# Tuning an antibody Fv against a FeoA-like domain

This site posed a problem of mixed chemistry. Methionine, leucine and isoleucine side chains on its helices lay beside a β-strand, with lysine, arginine and acidic residues close by. A binder had to cover the greasy surface while leaving the charges and backbone polar groups either paired or in water.

The target was a ferrous iron transporter FeoA-like domain-containing protein from Alphaproteobacteria. Nothing was measured: all structures and outcomes here came from a structure prediction model.

Target sequence: MNMTTPVSTLREGFKGIVKNIDLEPIMKKRLIELGITPETKLTVVNKQKSGYMIIATENFKLAFDSYIAKHIIVQPIN

Starting Fv: VH: QVQLVESGGGVVQPGRSLRLSCAASGFTFSDYDMHWVRQAPGKGLEWVAVIAYDGDYKSYIESVKGRFTISRDNSKNTLYLQMNSLRVEDTAVYYCALDNPDDGPALHNWGQGTLVTVSS VL: DVVMTQSPLSLAVTLGQPASISCRSTQSLGDYLVLSFPNWFQQRPGQSPRRLIYKVSNLDSGVPDRFSGSESGTDFTLKISRVEAEDVGLYYCMQKVLGLLTFGQGTKVEIK

Modelled complex:
Amino acid sequence: MNMTTPVSTLREGFKGIVKNIDLEPIMKKRLIELGITPETKLTVVNKQKSGYMIIATENFKLAFDSYIAKHIIVQPIN
Amino acid sequence: QVQLVESGGGVVQPGRSLRLSCAASGFTFSDYDMHWVRQAPGKGLEWVAVIAYDGDYKSYIESVKGRFTISRDNSKNTLYLQMNSLRVEDTAVYYCALDNPDDGPALHNWGQGTLVTVSS
Amino acid sequence: DVVMTQSPLSLAVTLGQPASISCRSTQSLGDYLVLSFPNWFQQRPGQSPRRLIYKVSNLDSGVPDRFSGSESGTDFTLKISRVEAEDVGLYYCMQKVLGLLTFGQGTKVEIK
């Protein structure tokens, strides 16, 4: 049984595997171009009270607002 | 119909205080983050402050920190800006604007503005 | 430091001709990339601002389709395909980074 959740629900230090990106085509395209695609592994590096979030992948760190964080759907790991 | 109506502007001397209000109607006020944005005469827009929908988070532009306090009363559908230690450079039209955090971008609707003039 | 740089700051356009306004956003801070998508606002003379475009290219309700938005990397563009008299006013881009909202300097659009 595979549970998924928006990356916005993960705490700092937690990891997830991207399963879906529920964003408008222009935003989704930009994420895919950066390498955020289904099956990408990410770690939550920092999470601000405003909901602004920094994640890390294998290759880079990415910062985005809470709207984007609510629409990147991950399967929590560990 | 969404309506935002600012009030409380006026002419004051430097060092004095004013309290602005923004009365909201036509939507569920407690679902929205609220902002103050100002515009000095003949100048551009400058963001001032935000308060989260439940009041649990506030942020300010650096030039007003320690002097301005944003607050809200969700039972009265009202946003406030308490402005202390006013300076001439605070002279502007002050707008309130709403932000739906679940729908993405900020400042969907704006009020008509209230003029604050700080002069000796 | 978060900045929005807008150009031109003033634009005089013949009625019925196109207009284009660009806005450049902050790409990175420290060791991370920043993902942000600007909004565009119109302020007609004597009026409060209204949102025209959100998330780069989406028109707000009631905005005529002669307005459009696009992006190329960190450059974002507002276009008016055929300027009408009612389009006179100030235009601003805005982005949210680290919980802060930042406006461009504004572009004054006039009919010549």

H: and L: mark the antibody's heavy and light chains, and residues without a prefix belong to the target. Numbering runs sequentially along each chain, without an antibody numbering scheme. Each variant was made from, and compared with, the best design so far, called the template.

In the starting model, CDR-L1 lay between the target's strand and helices. L:Leu33 and L:Leu35 formed backbone hydrogen bonds with the strand at Lys61 and Ala63, L:Tyr32 rested on Ile54, Lys61 and Ala63, and L:Phe37 reached the helices. CDR-L2, CDR-L3 and the heavy chain supplied the surrounding contacts.

## L:S36I

This CDR-L1 mutation was predicted to be harmless, with no gain over the template. Neither serine nor isoleucine made steady contact with the target, so the added hydrophobic bulk had no evident partner there. Elsewhere, L:Val56 lost its contact with Ile26. The starting design remained the template.

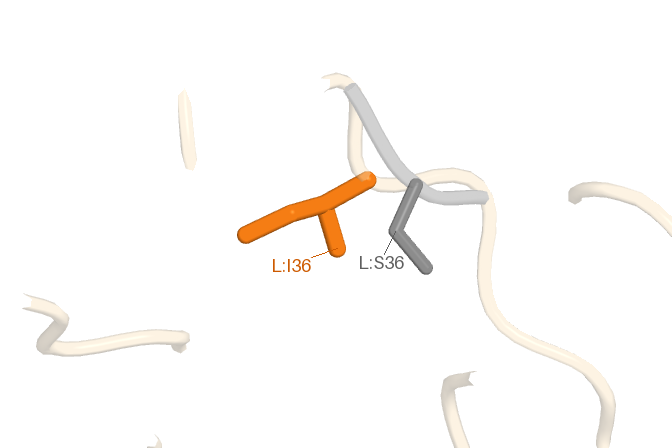
L:S36I, with no target residue near enough to draw; close-ups show the old side chain in gray, the new one in orange and target residues in blue. The close-ups each come from a single predicted structure, whose polar contacts are dashed; some don't hold up in repeat predictions, and the text doesn't count them.

## H:D102Y and L:D31N

The model rated this variant about as likely to bind as the template, which was kept. H:Asp102 in CDR-H3 had formed a salt bridge with Lys70, and L:Asp31 in CDR-L1 had formed one with Lys61. Their neutral replacements only grazed those lysines, with H:Tyr102 also brushing Tyr67. Exposed ion pairs often contribute little because water competes for both charges, which may explain the indifference.

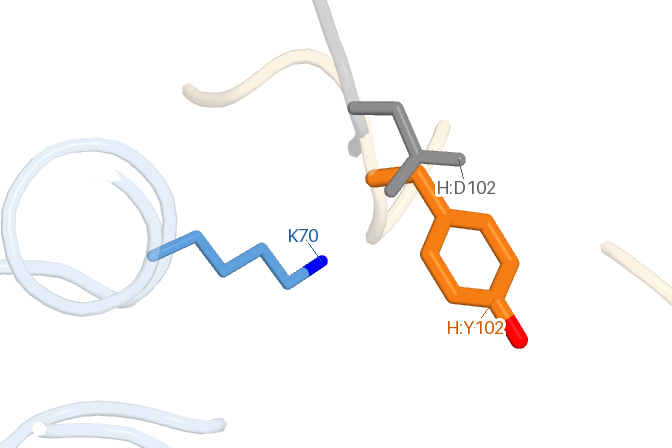
H:D102Y beside target Lys70.

## H:Y57F and L:L98I

These conservative mutations were predicted to be tolerated, and the template stayed. In CDR-H2, H:Phe57 lay against Lys49 and Ser50 just as the tyrosine had, suggesting that the hydroxyl was dispensable. In CDR-L3, L:Ile98 took over leucine's contact with Tyr52.

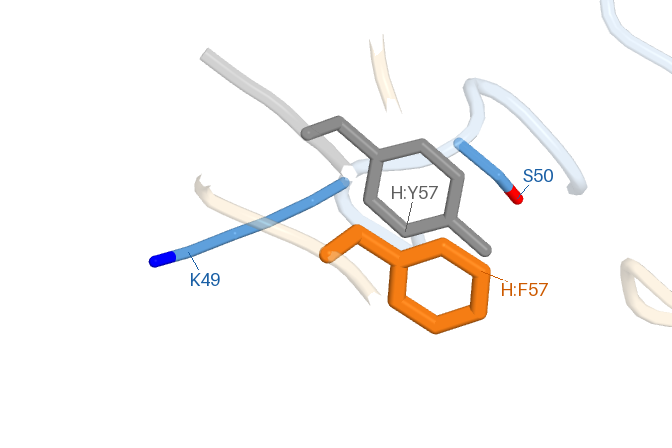
H:Y57F with target Lys49 and Ser50.

## H:D103G, L:Y32R and L:L35I

Together, these mutations were predicted to be damaging and were dropped. The model could not place the variant confidently, leaving no new contacts to interpret.

H:Asp103 had only skimmed Tyr67, whereas L:Tyr32 had covered part of the strand and L:Leu35 had sat among Arg30, Leu31, Leu62, Phe64 and Ile68. Exchanging an aromatic ring for a positive charge next to Lys61 was a plausible cause, but the mutations could not be separated.

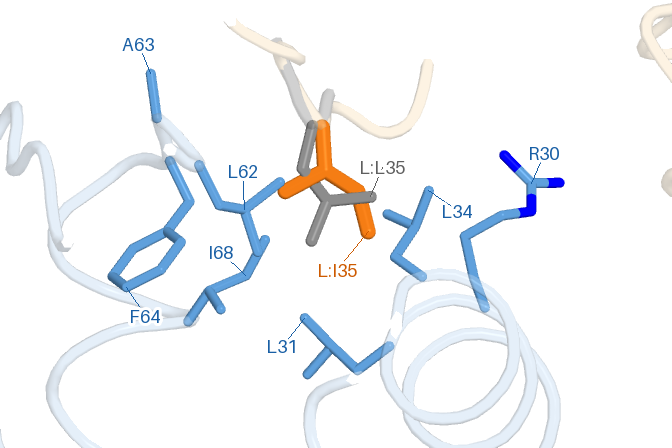
L:L35I with target Arg30, Leu31, Leu34, Leu62, Ala63, Phe64 and Ile68.

## L:L35V and L:G99L

This variant was predicted to bind more weakly, so the template was unchanged. L:Val35 kept the backbone hydrogen bond to Ala63 and still touched Leu31 and Ile68, but fell short of Arg30, Leu62 and Phe64. L:Leu33 picked up Leu62.

In CDR-L3, L:Gly99 had been marginally close to Ser50 and Tyr52, and leucine made similarly faint contact with Gln48 and Ser50. An underfilled pocket at L:35 seemed the likelier explanation, although losing glycine's flexibility could also have mattered.

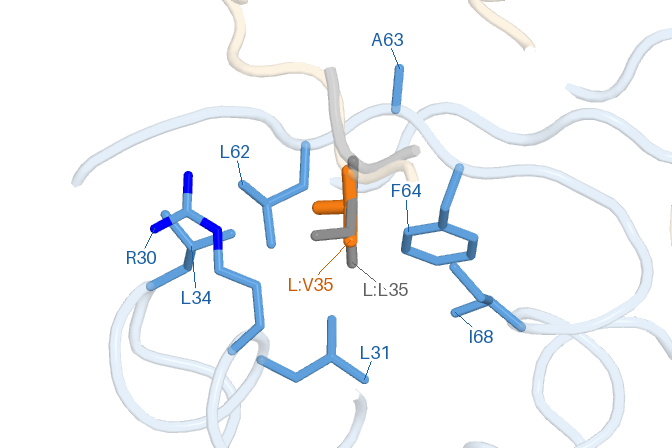
L:L35V with target Arg30, Leu31, Leu62, Phe64 and Ile68.

## L:S57Y

Predicted binding was essentially unchanged by this CDR-L2 mutation, and it was not kept. Serine had hardly reached Ile26, while the tyrosine rested against it. L:Val56 and L:Glu71 already contacted that isoleucine, so further cover may have been redundant.

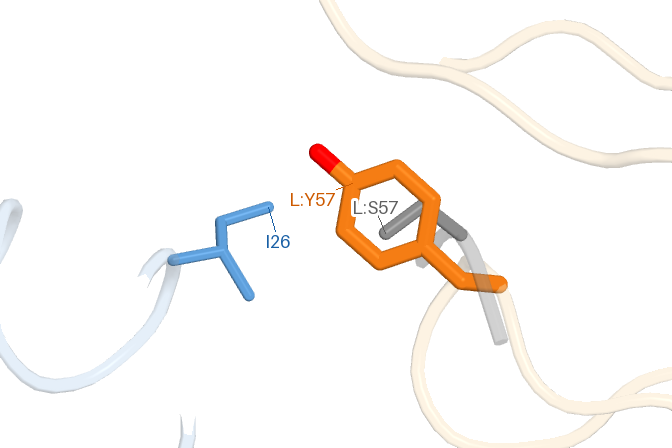
L:S57Y next to target Ile26.

## H:G104P, L:L35I and L:L98A

The combination was predicted to be tolerated but did not replace the template. H:Pro104 settled against Tyr67, which glycine had only brushed. L:Ile35 retained the bond to Ala63 and most of leucine's neighbors, trading Ile68 for Leu34. Even L:Ala98 still touched Tyr52, and H:Asp56 gained contact with Lys49.

Isoleucine could therefore occupy L:35, at least in this company. That shifted suspicion for the earlier loss of a confident structure toward L:Y32R or H:D103G.

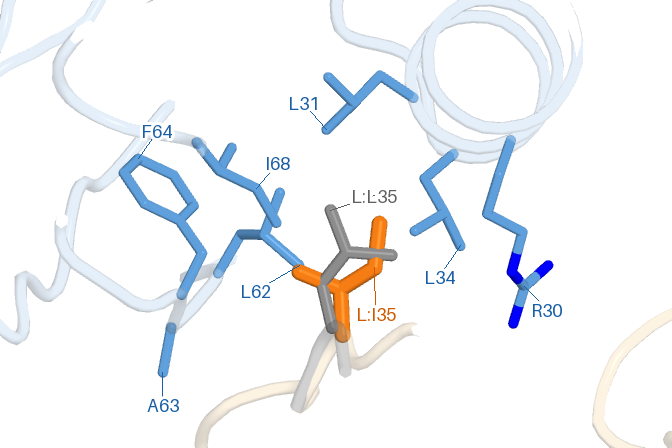
L:L35I among target Arg30, Leu31, Leu34, Leu62, Phe64 and Ile68.

## L:F37Y

By the model, this variant was neither more nor less likely to bind, and the template was retained. L:Phe37 had contacted Met27, Arg30 and Ile68. Tyrosine kept Met27 and Ile68, left Arg30, reached Tyr67 and hydrogen-bonded to Glu24.

Nearby, Met27 gained L:Leu35 as a neighbor and lost L:Lys55, while H:Asp56 met Lys49. The new hydrogen bond may have added little because Glu24 already had a partner in L:Lys55.

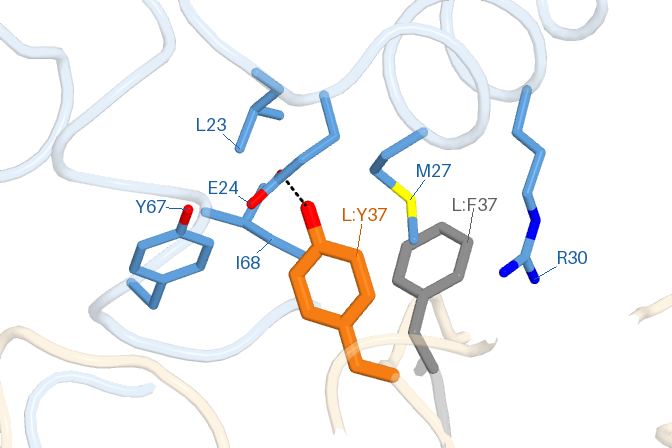
L:F37Y with target Glu24, Met27, Arg30, Tyr67 and Ile68.

## H:D102S and L:D31N

This pair was predicted to be harmless and was not carried forward. The salt bridges to Lys70 and Lys61 again gave way to glancing contacts. Small serine and large tyrosine had now given the same outcome at H:102, which suggested that the position placed little demand on size or charge.

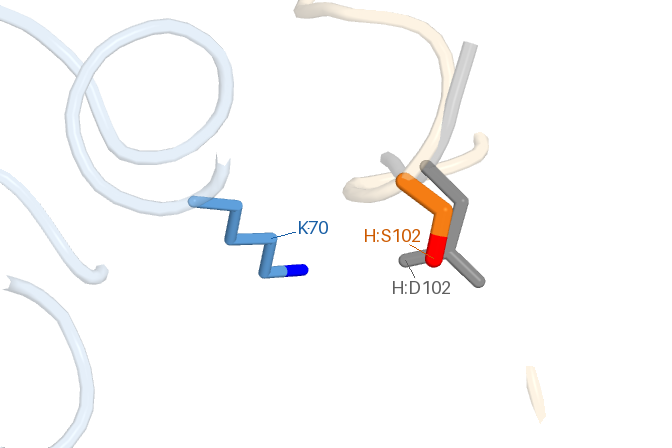
H:D102S beside target Lys70.

## L:L35F and L:K55I

The variant was predicted to bind about as tightly as the template, which stayed in place. L:Phe35 kept the bond to Ala63 and spread onto Met27 and Leu34, giving up Phe64. In CDR-L2, L:Ile55 still touched Met27 and Tyr67 but lacked lysine's salt bridge to Glu24 and hydrogen bond to Tyr67. L:Phe37 also lost Ile68.

A gain from the ring might have been cancelled by those losses, or both mutations might have been neutral.

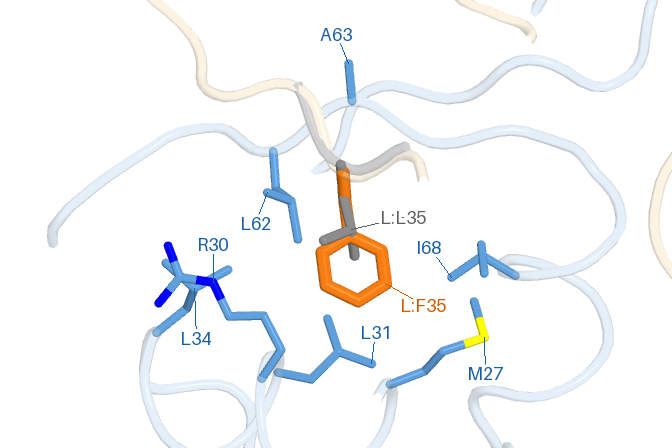
L:L35F with target Met27, Arg30, Leu31, Leu34, Leu62 and Ile68.

## L:L35F and L:S36I

This combination was predicted to be advantageous and became the template. L:Phe35 again reached Met27 and Leu34 in place of Phe64, while keeping Arg30, Leu31, Leu62, Ile68 and the bond to Ala63. Unlike the serine before it, L:Ile36 formed a backbone hydrogen bond to Arg30.

The surroundings shifted too. L:Phe37 left Arg30 and met Asp65, the framework residues L:Glu71 and L:Phe76 closed onto Arg30, and L:Val56 lost Ile26.

L:S36I alone had made no difference, so the ring may have reseated the loop and brought that backbone within reach. L:L35F was never tried alone, however, and the credit belonged to the pair.

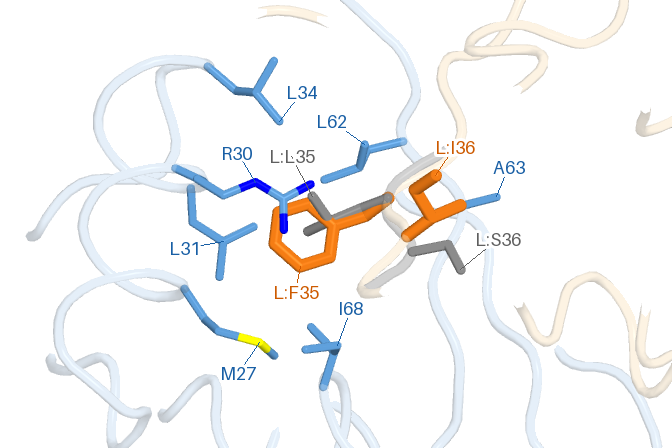
L:L35F and L:S36I with target Met27, Arg30, Leu31, Leu34, Leu62, Ala63 and Ile68.

## L:D31F and L:I36Y

The model made this variant far less likely to bind, and both mutations were discarded. L:Phe31 lost the salt bridge and scarcely reached Lys61, while L:Tyr36 kept the backbone bond to Arg30.

These contacts did not explain so large a drop, since losing the same salt bridge had been tolerated with asparagine in the earlier template. One or both rings may have disturbed the shape of CDR-L1.

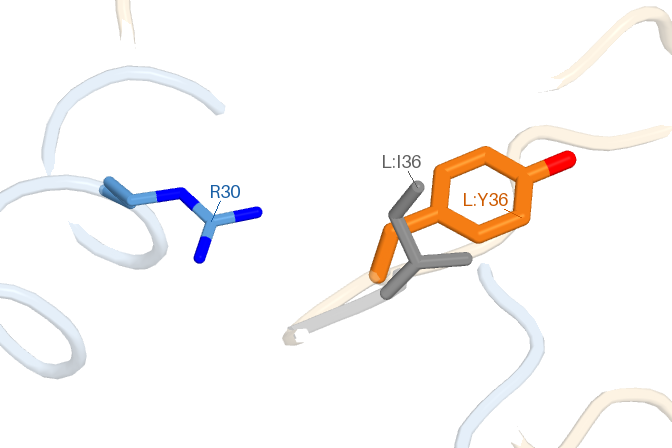
L:I36Y beside target Arg30.

## L:F37Y

On the template carrying L:Phe35 and L:Ile36, this mutation was predicted to be helpful, and it was kept. Tyrosine preserved phenylalanine's contacts with Met27, Asp65, Tyr67 and Ile68 and added a hydrogen bond to Asp65. L:Phe35 lost contact with Leu62.

The same mutation had been neutral in the starting design, where it bonded to Glu24. Here the ring already lay beside Asp65, so the hydroxyl could probably reach a carboxylate without disturbing the ring's packing.

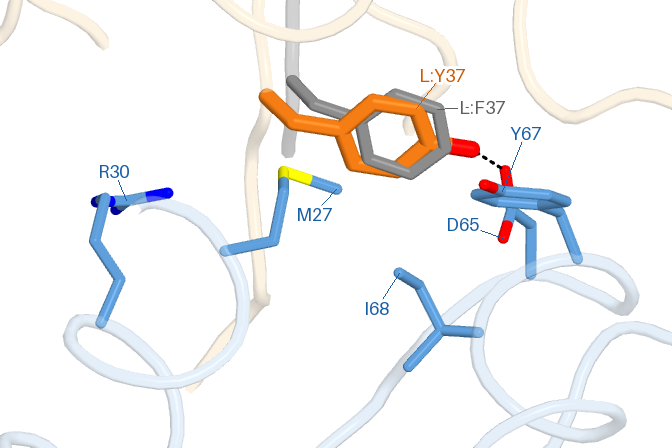
L:F37Y with target Met27, Arg30, Asp65, Tyr67 and Ile68.

## H:Y57W, L:L33I and L:V56I

With these mutations the Fv was predicted to bind more tightly, and it became the template. H:Trp57 covered both Lys49 and Ser50, where the template's tyrosine had reached only Ser50. L:Ile33 retained leucine's backbone bonds to Lys61 and Ala63 and added side-chain contact with Leu62. L:Ile56 extended to Arg30 as well as Ile26, which valine was again touching in this template.

Each mutation plausibly improved nonpolar packing, and β-branched isoleucine also suits an extended backbone such as that at L:33. None was tested alone.

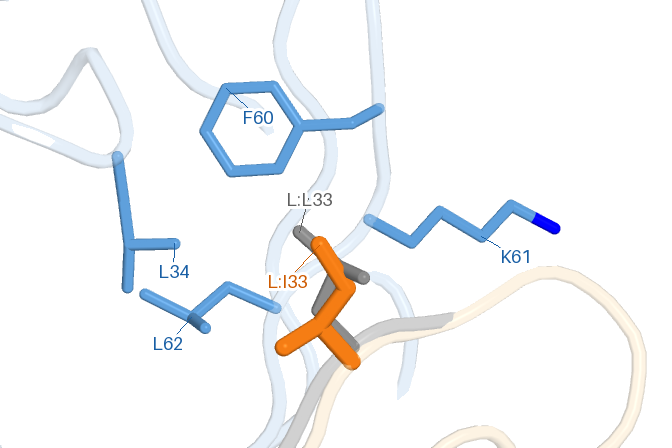
L:L33I with target Leu34, Phe60, Lys61 and Leu62.

## L:Y37G, L:I56E and L:L98V

This set was predicted to be severely damaging and was rejected. No reliable bound structure emerged. Glycine removed the ring that had lain on Met27, Tyr67 and Ile68, along with the hydrogen bond to Asp65. Glutamate put a charge where L:Ile56 had covered Ile26 and Arg30.

L:L98V shortened the side chain facing Tyr52. It seemed the least likely cause, because variants with isoleucine or alanine there had been tolerated.

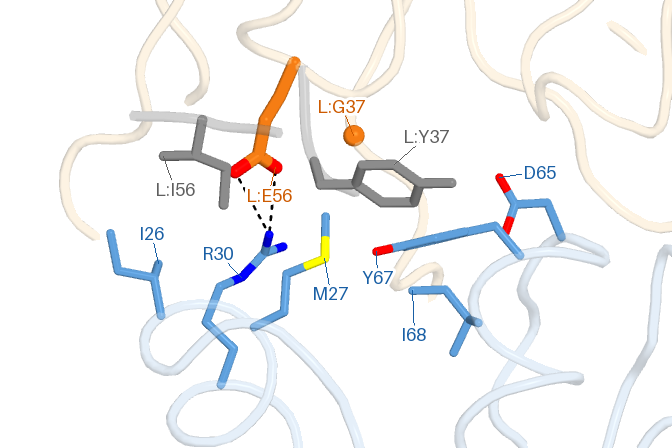
L:Y37G and L:I56E with target Ile26, Met27, Arg30, Asp65, Tyr67 and Ile68.

## The final design and what the target favored

The best design carried H:Y57W, L:L33I, L:L35F, L:S36I, L:F37Y and L:V56I. It had a confidently modelled interface and was predicted to be much more likely to bind than the starting Fv.

Final Fv: VH: QVQLVESGGGVVQPGRSLRLSCAASGFTFSDYDMHWVRQAPGKGLEWVAVIAYDGDWKSYIESVKGRFTISRDNSKNTLYLQMNSLRVEDTAVYYCALDNPDDGPALHNWGQGTLVTVSS VL: DVVMTQSPLSLAVTLGQPASISCRSTQSLGDYIVFIYPNWFQQRPGQSPRRLIYKISNLDSGVPDRFSGSESGTDFTLKISRVEAEDVGLYYCMQKVLGLLTFGQGTKVEIK

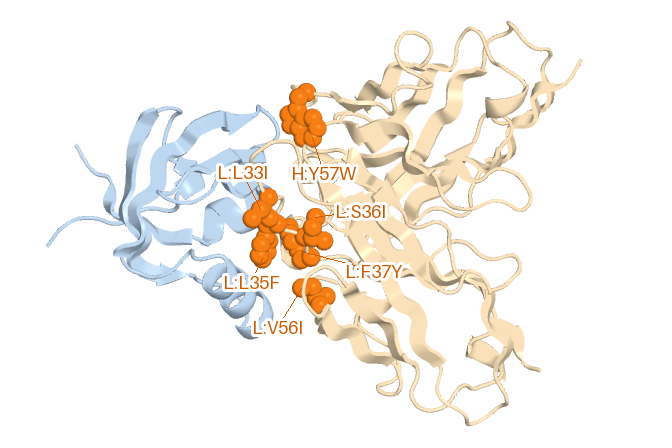
The final complex, with the target in pale blue, the Fv in pale orange and side chains that differ from the start as orange spheres.

The predictions favored a CDR-L1 that paired its backbone with Lys61 and Ala63 while filling the adjacent hydrophobic surface. The preferred arrangement had a large nonpolar side chain, phenylalanine, at L:35 against Met27, Leu31, Leu34 and Ile68, together with isoleucine at L:36, whose backbone bonded to Arg30. In that setting, L:37 was best served by tyrosine, with a ring for the helices and a hydroxyl for Asp65.

Around this core, the model favored isoleucine at L:33 and L:56 and tryptophan at H:57 as a group. L:Tyr32 stayed on the strand, L:Lys55 paired with Glu24, and framework L:Glu71 formed salt bridges with Lys29 and Arg30. H:102 and L:98 appeared permissive.

The predictions argued against shrinking L:35 to valine, stripping the ring from L:37, putting arginine at L:32 or glutamate at L:56, and placing aromatics at both L:31 and L:36. Each warning came from a variant with several mutations, so the individual blame remained uncertain.